# Varying a nanobody's CDR3 against a Bacillaceae protein

The surface this nanobody covered in the models comprised the end of a helix, the proline-containing loop after it and a tryptophan on the next helix. The target was a large polyvalent protein-associated domain-containing protein from Bacillaceae, possibly just one domain of it.

Target sequence: MKFDILKADEKFRYQLLSRMKQDCYYYLGNGGRNPENLWASNEEKQLKTMKELWKSFPPTDTPEWLTWEDIVSLESRMIGNSSQQTTLDLNS

Starting nanobody: QVQLVESGGGSVQAGGSLRLSCAASGSTISSLTMAWFRQAPGKGREGVAVIGSSTDYGDAVKGRFTISQDNAKNTLYLQMNSLKPEDTAMYYCAADDTEFTGEGWLKVEAWEYWGQGTQVTVSS

The two are predicted to dock like this:
């Protein structure tokens, strides 16, 4: 990676995480699940980068508008995580 | 899927030493970020030490505890010296595929893999 976002200052990382969160909600809504609307252009890379950004904040500076549980929920919704039992109950 | 099993806990007098071990399977520890956490009765889980690209310690144990790895045995260690009654807790091994920077490792909820814990009891 030529640009290391994790070494950027905290303000940049905070703003990027906010933008990436907004991208995820657009992707799931009116964006029609088009990965080109994501900052990372790829669902797995998007969530991996968001997790790394989130982990880069100390407990006192972690953005209050995005919890770890929110990121895990976004991941499940965007990648179709097979850990949920309800996916096995699909009607034929 | 990474599995972690802690051992080496026990009872010891204040001022004594213990070494905890965490045997890993399902992945090589050299490709992981690993940590020790602890939980005292009535308290939340707190960070003790982390090892990955760099090493860090919780303030309460700095200078007394040393985190290390043996890649040949795929095992994480915590050397605990100058033990105090306040160190009494259940000690947990944790691991994650991703890098942590700064003090972000202190956020318990971000760690994907956990062991069952090993009890350390320090009597005065």
């Amino acid at each position: 990676m030529k640009f290391d976002i994790l070494k950027a200052d905290e303000k940049f990382r905070y703003q990027l995480l906010s933008r990436m969160k907004q991208d995820c909600y657009y992707y799931l809504g009116n964006g029609g699940r088009n990965p080109e609307n994501l900052w990372a252009s790829n669902e797995e890379k998007q969530l991996k980068t968001m997790k790394e950004l989130w982990k880069s904040f100390p407990p006192t500076d972690t953005p209050e508008w995005l919890t770890w549980e929110d990121i895990v929920s976004l991941e499940s919704r965007m990648i179709g995580n097979s850990s949920q039992q309800t996916t096995l109950d699909l009607n034929s | 899927q990474v599995q972690l099993v802690e051992s080496g806990g026990g009872s010891v007098q204040a001022g004594g030493s213990l070494r905890l071990s965490c045997a890993a399977s399902g992945s090589t520890i050299s490709s992981l970020t690993m940590a020790w956490f602890r939980q005292a009765p009535g308290k939340g889980r707190e960070g003790v030490a982390v090892i990955g690209s760099s090493t860090d310690y919780g303030d309460a144990v700095k200078g007394r505890f040393t985190i290390s790895q043996d890649n040949a045995k795929n095992t994480l260690y915590l050397q605990m010296n100058s033990l105090k009654p306040e160190d009494t807790a259940m000690y947990y091994c944790a691991a994650d595929d991703t890098e942590f920077t700064g003090e972000g490792w202190l956020k318990v909820e971000a760690w994907e893999y956990w062991g069952q814990g090993t009890q350390v009891t320090v009597s005065s």

All structures and binding effects here came from prediction, with none measured in a laboratory. Numbering is sequential along each chain, not by an antibody scheme.

The starting contacts came from CDR3, where every substitution also fell. Each trial was compared with the template, meaning the best design up to that point.

## Trial 1: Gly104 to Tyr

The binder's Gly104 only grazed target Lys55, Phe57 and Pro58. The Tyr variant was predicted to be less able to bind, and the template stayed. No reliable pose emerged. A ring may not fit here, or the loop may need glycine's backbone freedom.

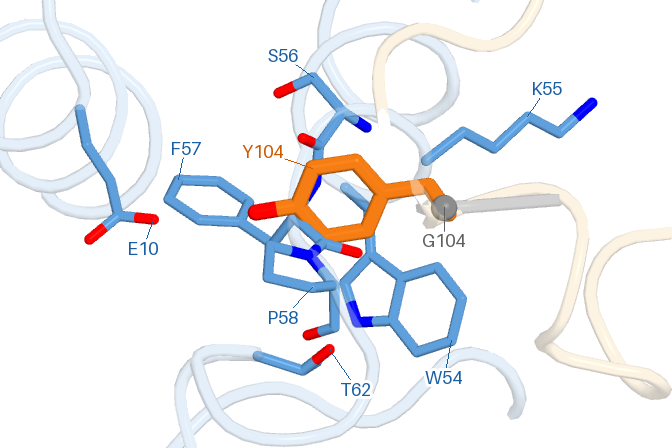
Gly104 to Tyr laid onto the earlier pose near target Lys55, Phe57 and Pro58, with the old side chain gray, the new one orange and target residues blue. Each close-up shows one of several predicted models, with close polar atoms joined by dashes; the text goes by what most predictions agree on, which may be fewer bonds.

## Trial 2: Gly104 to Met and Lys107 to Arg

Alongside the Gly104 change, this replaced binder Lys107, which lay against target Trp54 and Pro59 and hydrogen-bonded to Thr62 and the backbone of Trp54 and Phe57. Incorporating both reduced predicted affinity, so neither was kept. The model could not place the variant with confidence, and either larger side chain could have caused crowding.

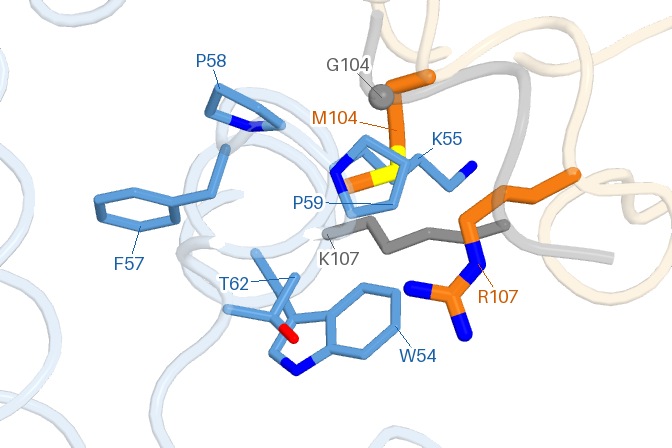
Gly104 to Met and Lys107 to Arg, with target Trp54, Phe57, Pro59 and Thr62.

## Trial 3: Phe100 to Asp and Glu109 to Arg

Binder Phe100 rested on target Lys55, while Glu109 touched Trp54 and Trp68 and hydrogen-bonded to Trp68 through its backbone. Computed affinity worsened, and the pair was dropped. The pose was uncertain, and losing a ring could not be separated from reversing a charge.

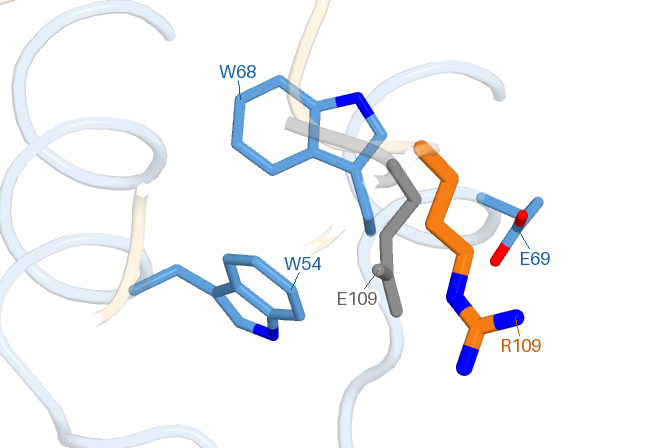
Glu109 to Arg, with target Trp54, Trp68 and Glu69.

## Trial 4: Thr98 to Ile and Glu99 to Lys

Binder Thr98 hydrogen-bonded to target Lys55, which Glu99 only brushed. This variant was predicted to be far better able to bind and became the template.

Ile98 lay across target Lys51, Glu52 and Lys55, and Lys99 reached Leu6 and Glu52. Binder Ala110 traded its packing against Lys55 for a backbone hydrogen bond. Isoleucine probably suited the nonpolar stems of those charged residues, and lysine may have been a better neighbor for Glu52, though this trial could not divide the credit.

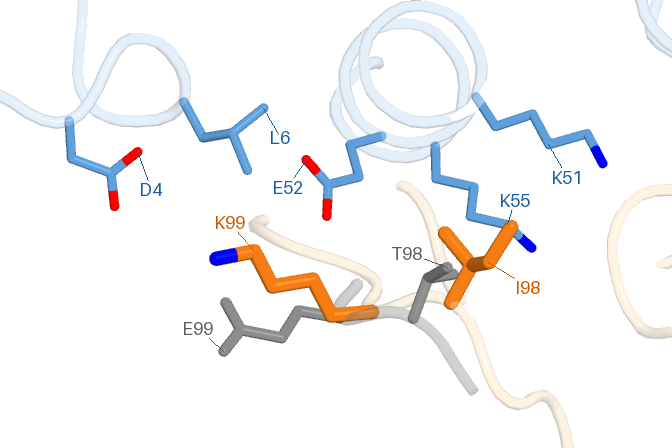
Thr98 to Ile and Glu99 to Lys, with target Leu6, Lys51, Glu52 and Lys55.

## Trial 5: Phe100 to Leu

The ring of binder Phe100 sat against target Lys55. Incorporating Leu sharply reduced predicted affinity, and Phe stayed. No dependable pose remained. Since leucine is also hydrophobic, the flat aromatic face probably mattered, as it can cover a lysine's stem and attract its charge.

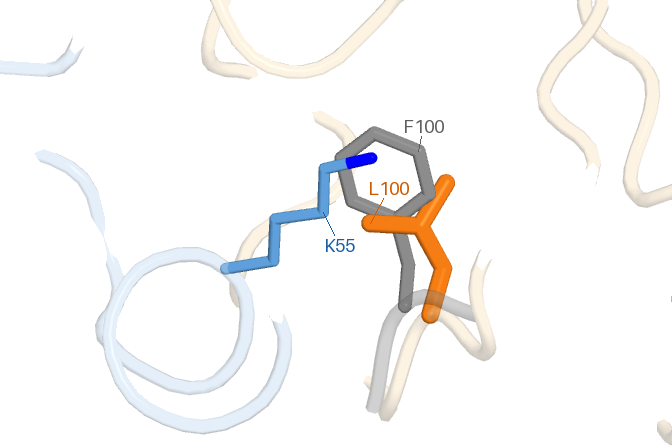
Phe100 to Leu, with target Lys55.

## Trial 6: Leu106 to Ile and Glu109 to Phe

Binder Leu106 touched target Pro59, and Glu109 touched Trp54. Modelled affinity was much worse, so the template stood. The complex could not be modelled confidently. The shifted branch at 106, the ring at 109 or both may have fitted poorly.

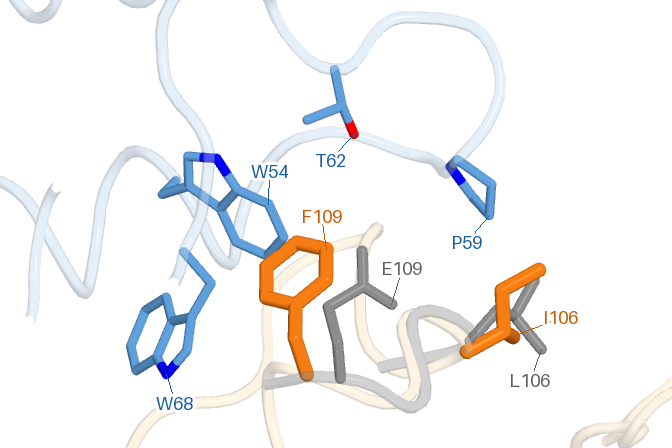
Leu106 to Ile and Glu109 to Phe laid onto the earlier pose, with target Trp54, Pro59 and Trp68.

## Trial 7: Ile98 to Val

Binder Ile98 spanned target Lys51, Glu52 and Lys55. The Val variant was expected to be far less able to bind and was set aside. Valine touched the same residues, and binder Ala110 even regained its packing against Lys55, so the contacts did not explain the drop. Perhaps the shorter side chain covered the helix less fully.

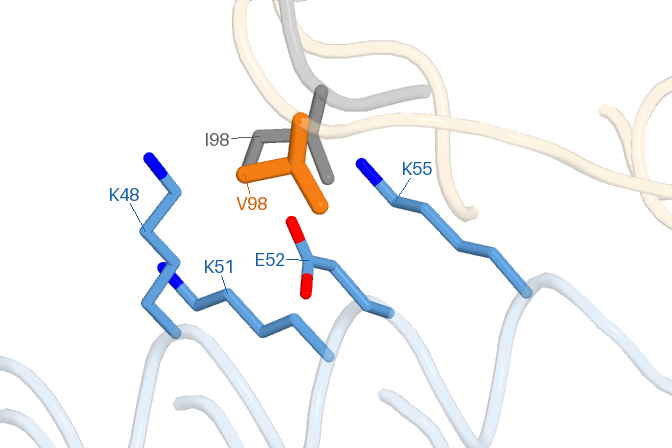
Ile98 to Val, with target Lys51, Glu52 and Lys55.

## Trial 8: Thr101 to Trp

Binder Thr101 touched target Leu6 in this template. Incorporating Trp greatly reduced computed affinity, and Thr stayed. Tryptophan kept Leu6 and added Ser56, but binder Lys99 lost its own contact with Leu6. The large ring may have displaced its neighbor.

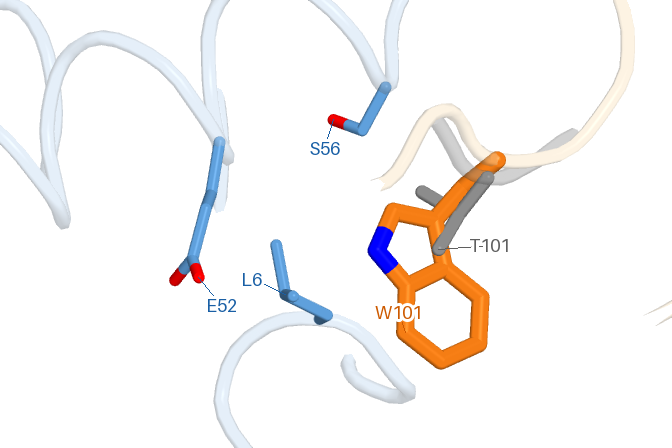
Thr101 to Trp, with target Leu6, Glu52 and Ser56.

## Trial 9: Leu106 to Glu

Binder Leu106 leaned on target Pro59. With Glu, predicted affinity worsened greatly, and the substitution was discarded. The model found no convincing arrangement. A carboxylate is probably a poor partner for proline's nonpolar ring, which offers nothing to offset the loss of surrounding water.

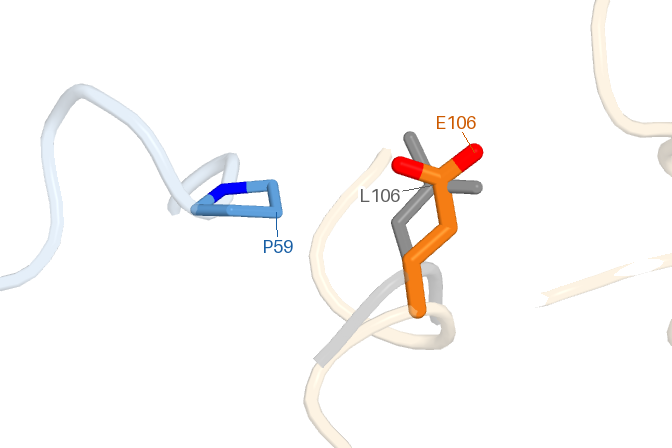
Leu106 to Glu, with target Pro59.

## Trial 10: Glu109 to Tyr

Binder Glu109 lay against target Trp54. The Tyr variant was predicted to be much less able to bind and was not kept. Its placement was unreliable. As with the earlier pairs containing Arg or Phe here, the side chain may have been too large.

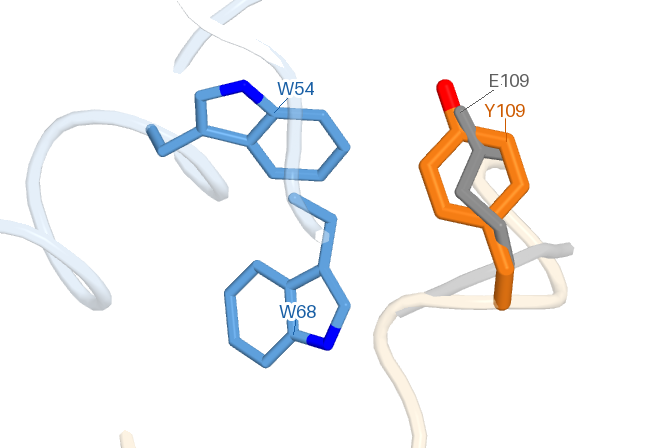
Glu109 to Tyr, with target Trp54 and Trp68.

## Trial 11: Glu109 to Val

This again replaced binder Glu109 beside target Trp54. Incorporating Val boosted predicted affinity, and the variant became the template. Valine nestled against both Trp54 and Trp68. A compact nonpolar group probably suited these tryptophans better than either a charge or a bulky ring.

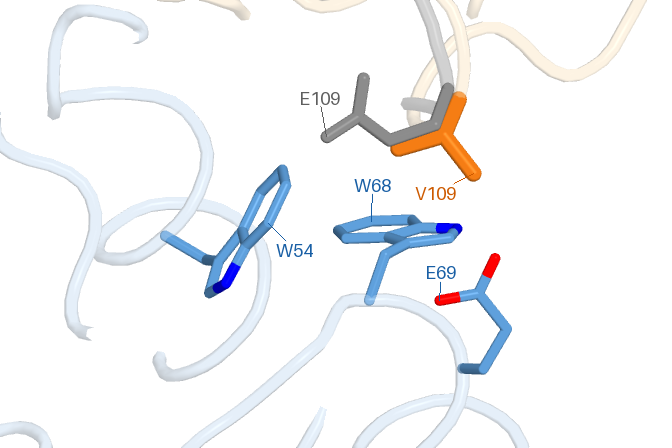
Glu109 to Val, with target Trp54, Trp68 and Glu69.

## Trial 12: Lys107 to Asn

Binder Lys107 still touched target Trp54 and Pro59, with hydrogen bonds to Thr62 and the backbone of Trp54 and Phe57. Computed affinity improved with Asn, which was carried forward.

Asparagine kept the packing but only the Phe57 hydrogen bond. Elsewhere, binder Thr101 picked up contact with Leu6, and Ala110 lost its backbone bond to Lys55. The contacts alone did not explain the gain, though a short neutral amide may cost less to bury and hold still than a lysine.

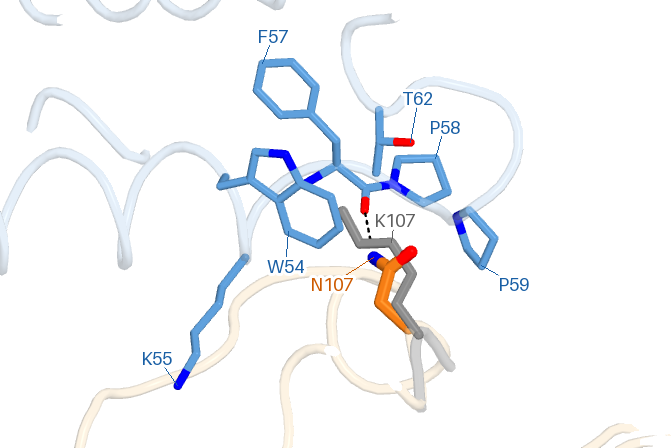
Lys107 to Asn, with target Trp54, Phe57, Pro59 and Thr62.

## Trial 13: Lys99 to Tyr

Binder Lys99 touched target Leu6 and Glu52. The Tyr variant was expected to be less able to bind, so Lys stayed. Tyrosine kept Leu6 but lost Glu52, suggesting that lysine's flexible reach or positive charge helped.

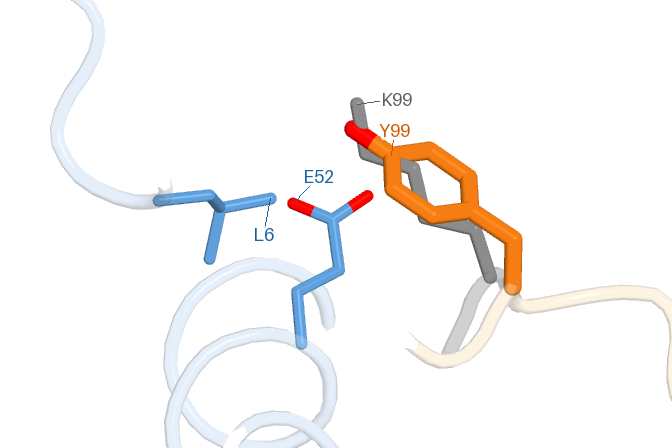
Lys99 to Tyr, with target Leu6 and Glu52.

## Trial 14: Ile98 to Thr

Binder Ile98 covered target Lys51, Glu52 and Lys55, and its backbone hydrogen-bonded to Lys55. Restoring Thr sharply reduced predicted affinity, and the template held.

Threonine hydrogen-bonded to Lys55 but packed only against Glu52. Binder Lys99 gained a backbone bond to Glu52, while Ala110 lost Trp54. This reversal showed that Ile98 mattered in its own right and, together with the Val result, suggested that both its size and its nonpolar character counted.

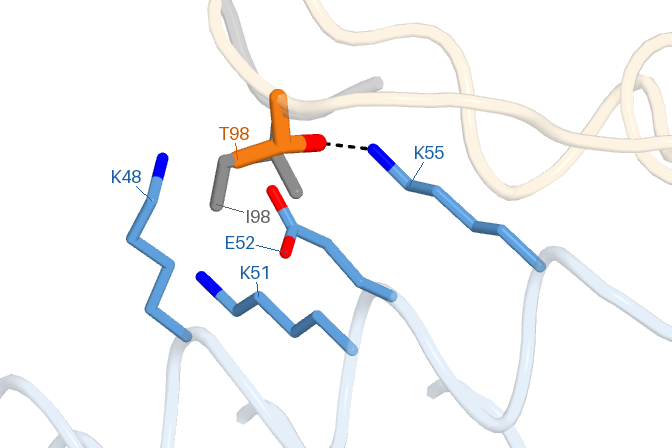
Ile98 to Thr, with target Lys51, Glu52 and Lys55.

## Trial 15: Gly104 to Tyr and Ala110 to Phe

Binder Gly104 skimmed target Lys55 through Pro58, and Ala110 sat against Trp54, Lys55 and Trp68. Modelled affinity was far worse, and both were dropped. No trustworthy pose resulted. Tyr104 had already fared poorly alone, so Phe110's share was unknown.

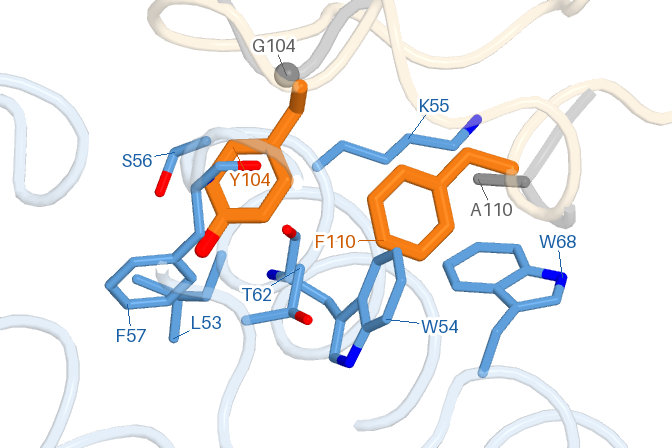
Gly104 to Tyr and Ala110 to Phe laid onto the earlier pose, with target Trp54, Lys55, Phe57 and Trp68.

## Trial 16: Asn107 to Tyr

Binder Asn107 touched target Trp54 and Pro59 and hydrogen-bonded to the Phe57 backbone. The Tyr variant was predicted to be far less able to bind, and Asn stayed. Its pose was uncertain. The rigid ring probably could not fit where lysine and asparagine had reached the backbone.

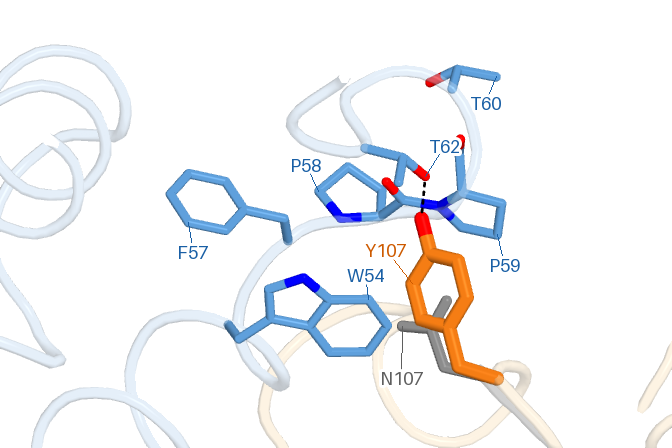
Asn107 to Tyr, with target Trp54, Phe57 and Pro59.

## The best design

The best design came from trial 12 and carried Thr98 to Ile, Glu99 to Lys, Lys107 to Asn and Glu109 to Val. It was predicted to bind far better than the starting nanobody, with a confidently modelled interface.

Final nanobody: QVQLVESGGGSVQAGGSLRLSCAASGSTISSLTMAWFRQAPGKGREGVAVIGSSTDYGDAVKGRFTISQDNAKNTLYLQMNSLKPEDTAMYYCAADDIKFTGEGWLNVVAWEYWGQGTQVTVSS

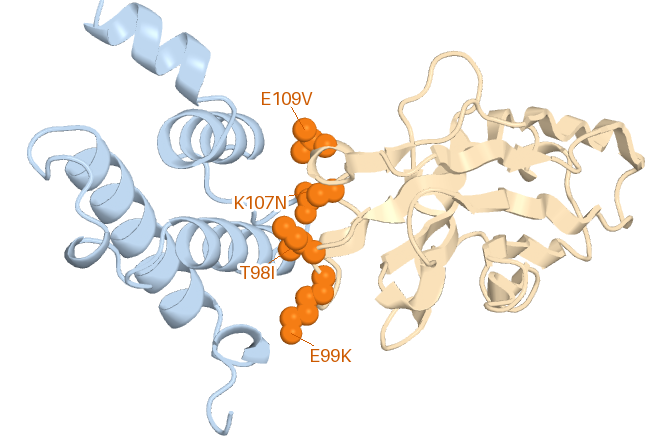
The whole final complex, with the target pale blue, the binder pale orange and the changed side chains as orange spheres.

## What this target wants from a binder

The predictions favored a CDR3 that surrounded target Lys55. Binder Asp96, never varied, formed a salt bridge with it, Phe100 supplied an aromatic face, and Thr101 made a backbone-to-backbone hydrogen bond. Position 98 preferred isoleucine, apparently large and nonpolar enough to cover Lys51, Glu52 and Lys55, while lysine at 99 reached Leu6 and Glu52.

On the target's loop, the models favored hydrophobic Leu106 against Pro59 and a short amide at 107 bonding to the Phe57 backbone, with the untested Glu103 against Pro58. Target Trp54 and Trp68 were best served by compact nonpolar side chains, Val109 and the original Ala110, although 110 was never varied alone.

The predictions argued against large rings at binder positions 99, 101, 104, 107 and 109, an acid at 106, a smaller residue at 98 and loss of the ring at 100. Close fit seemed to count for more than added bulk or extra hydrogen bonds.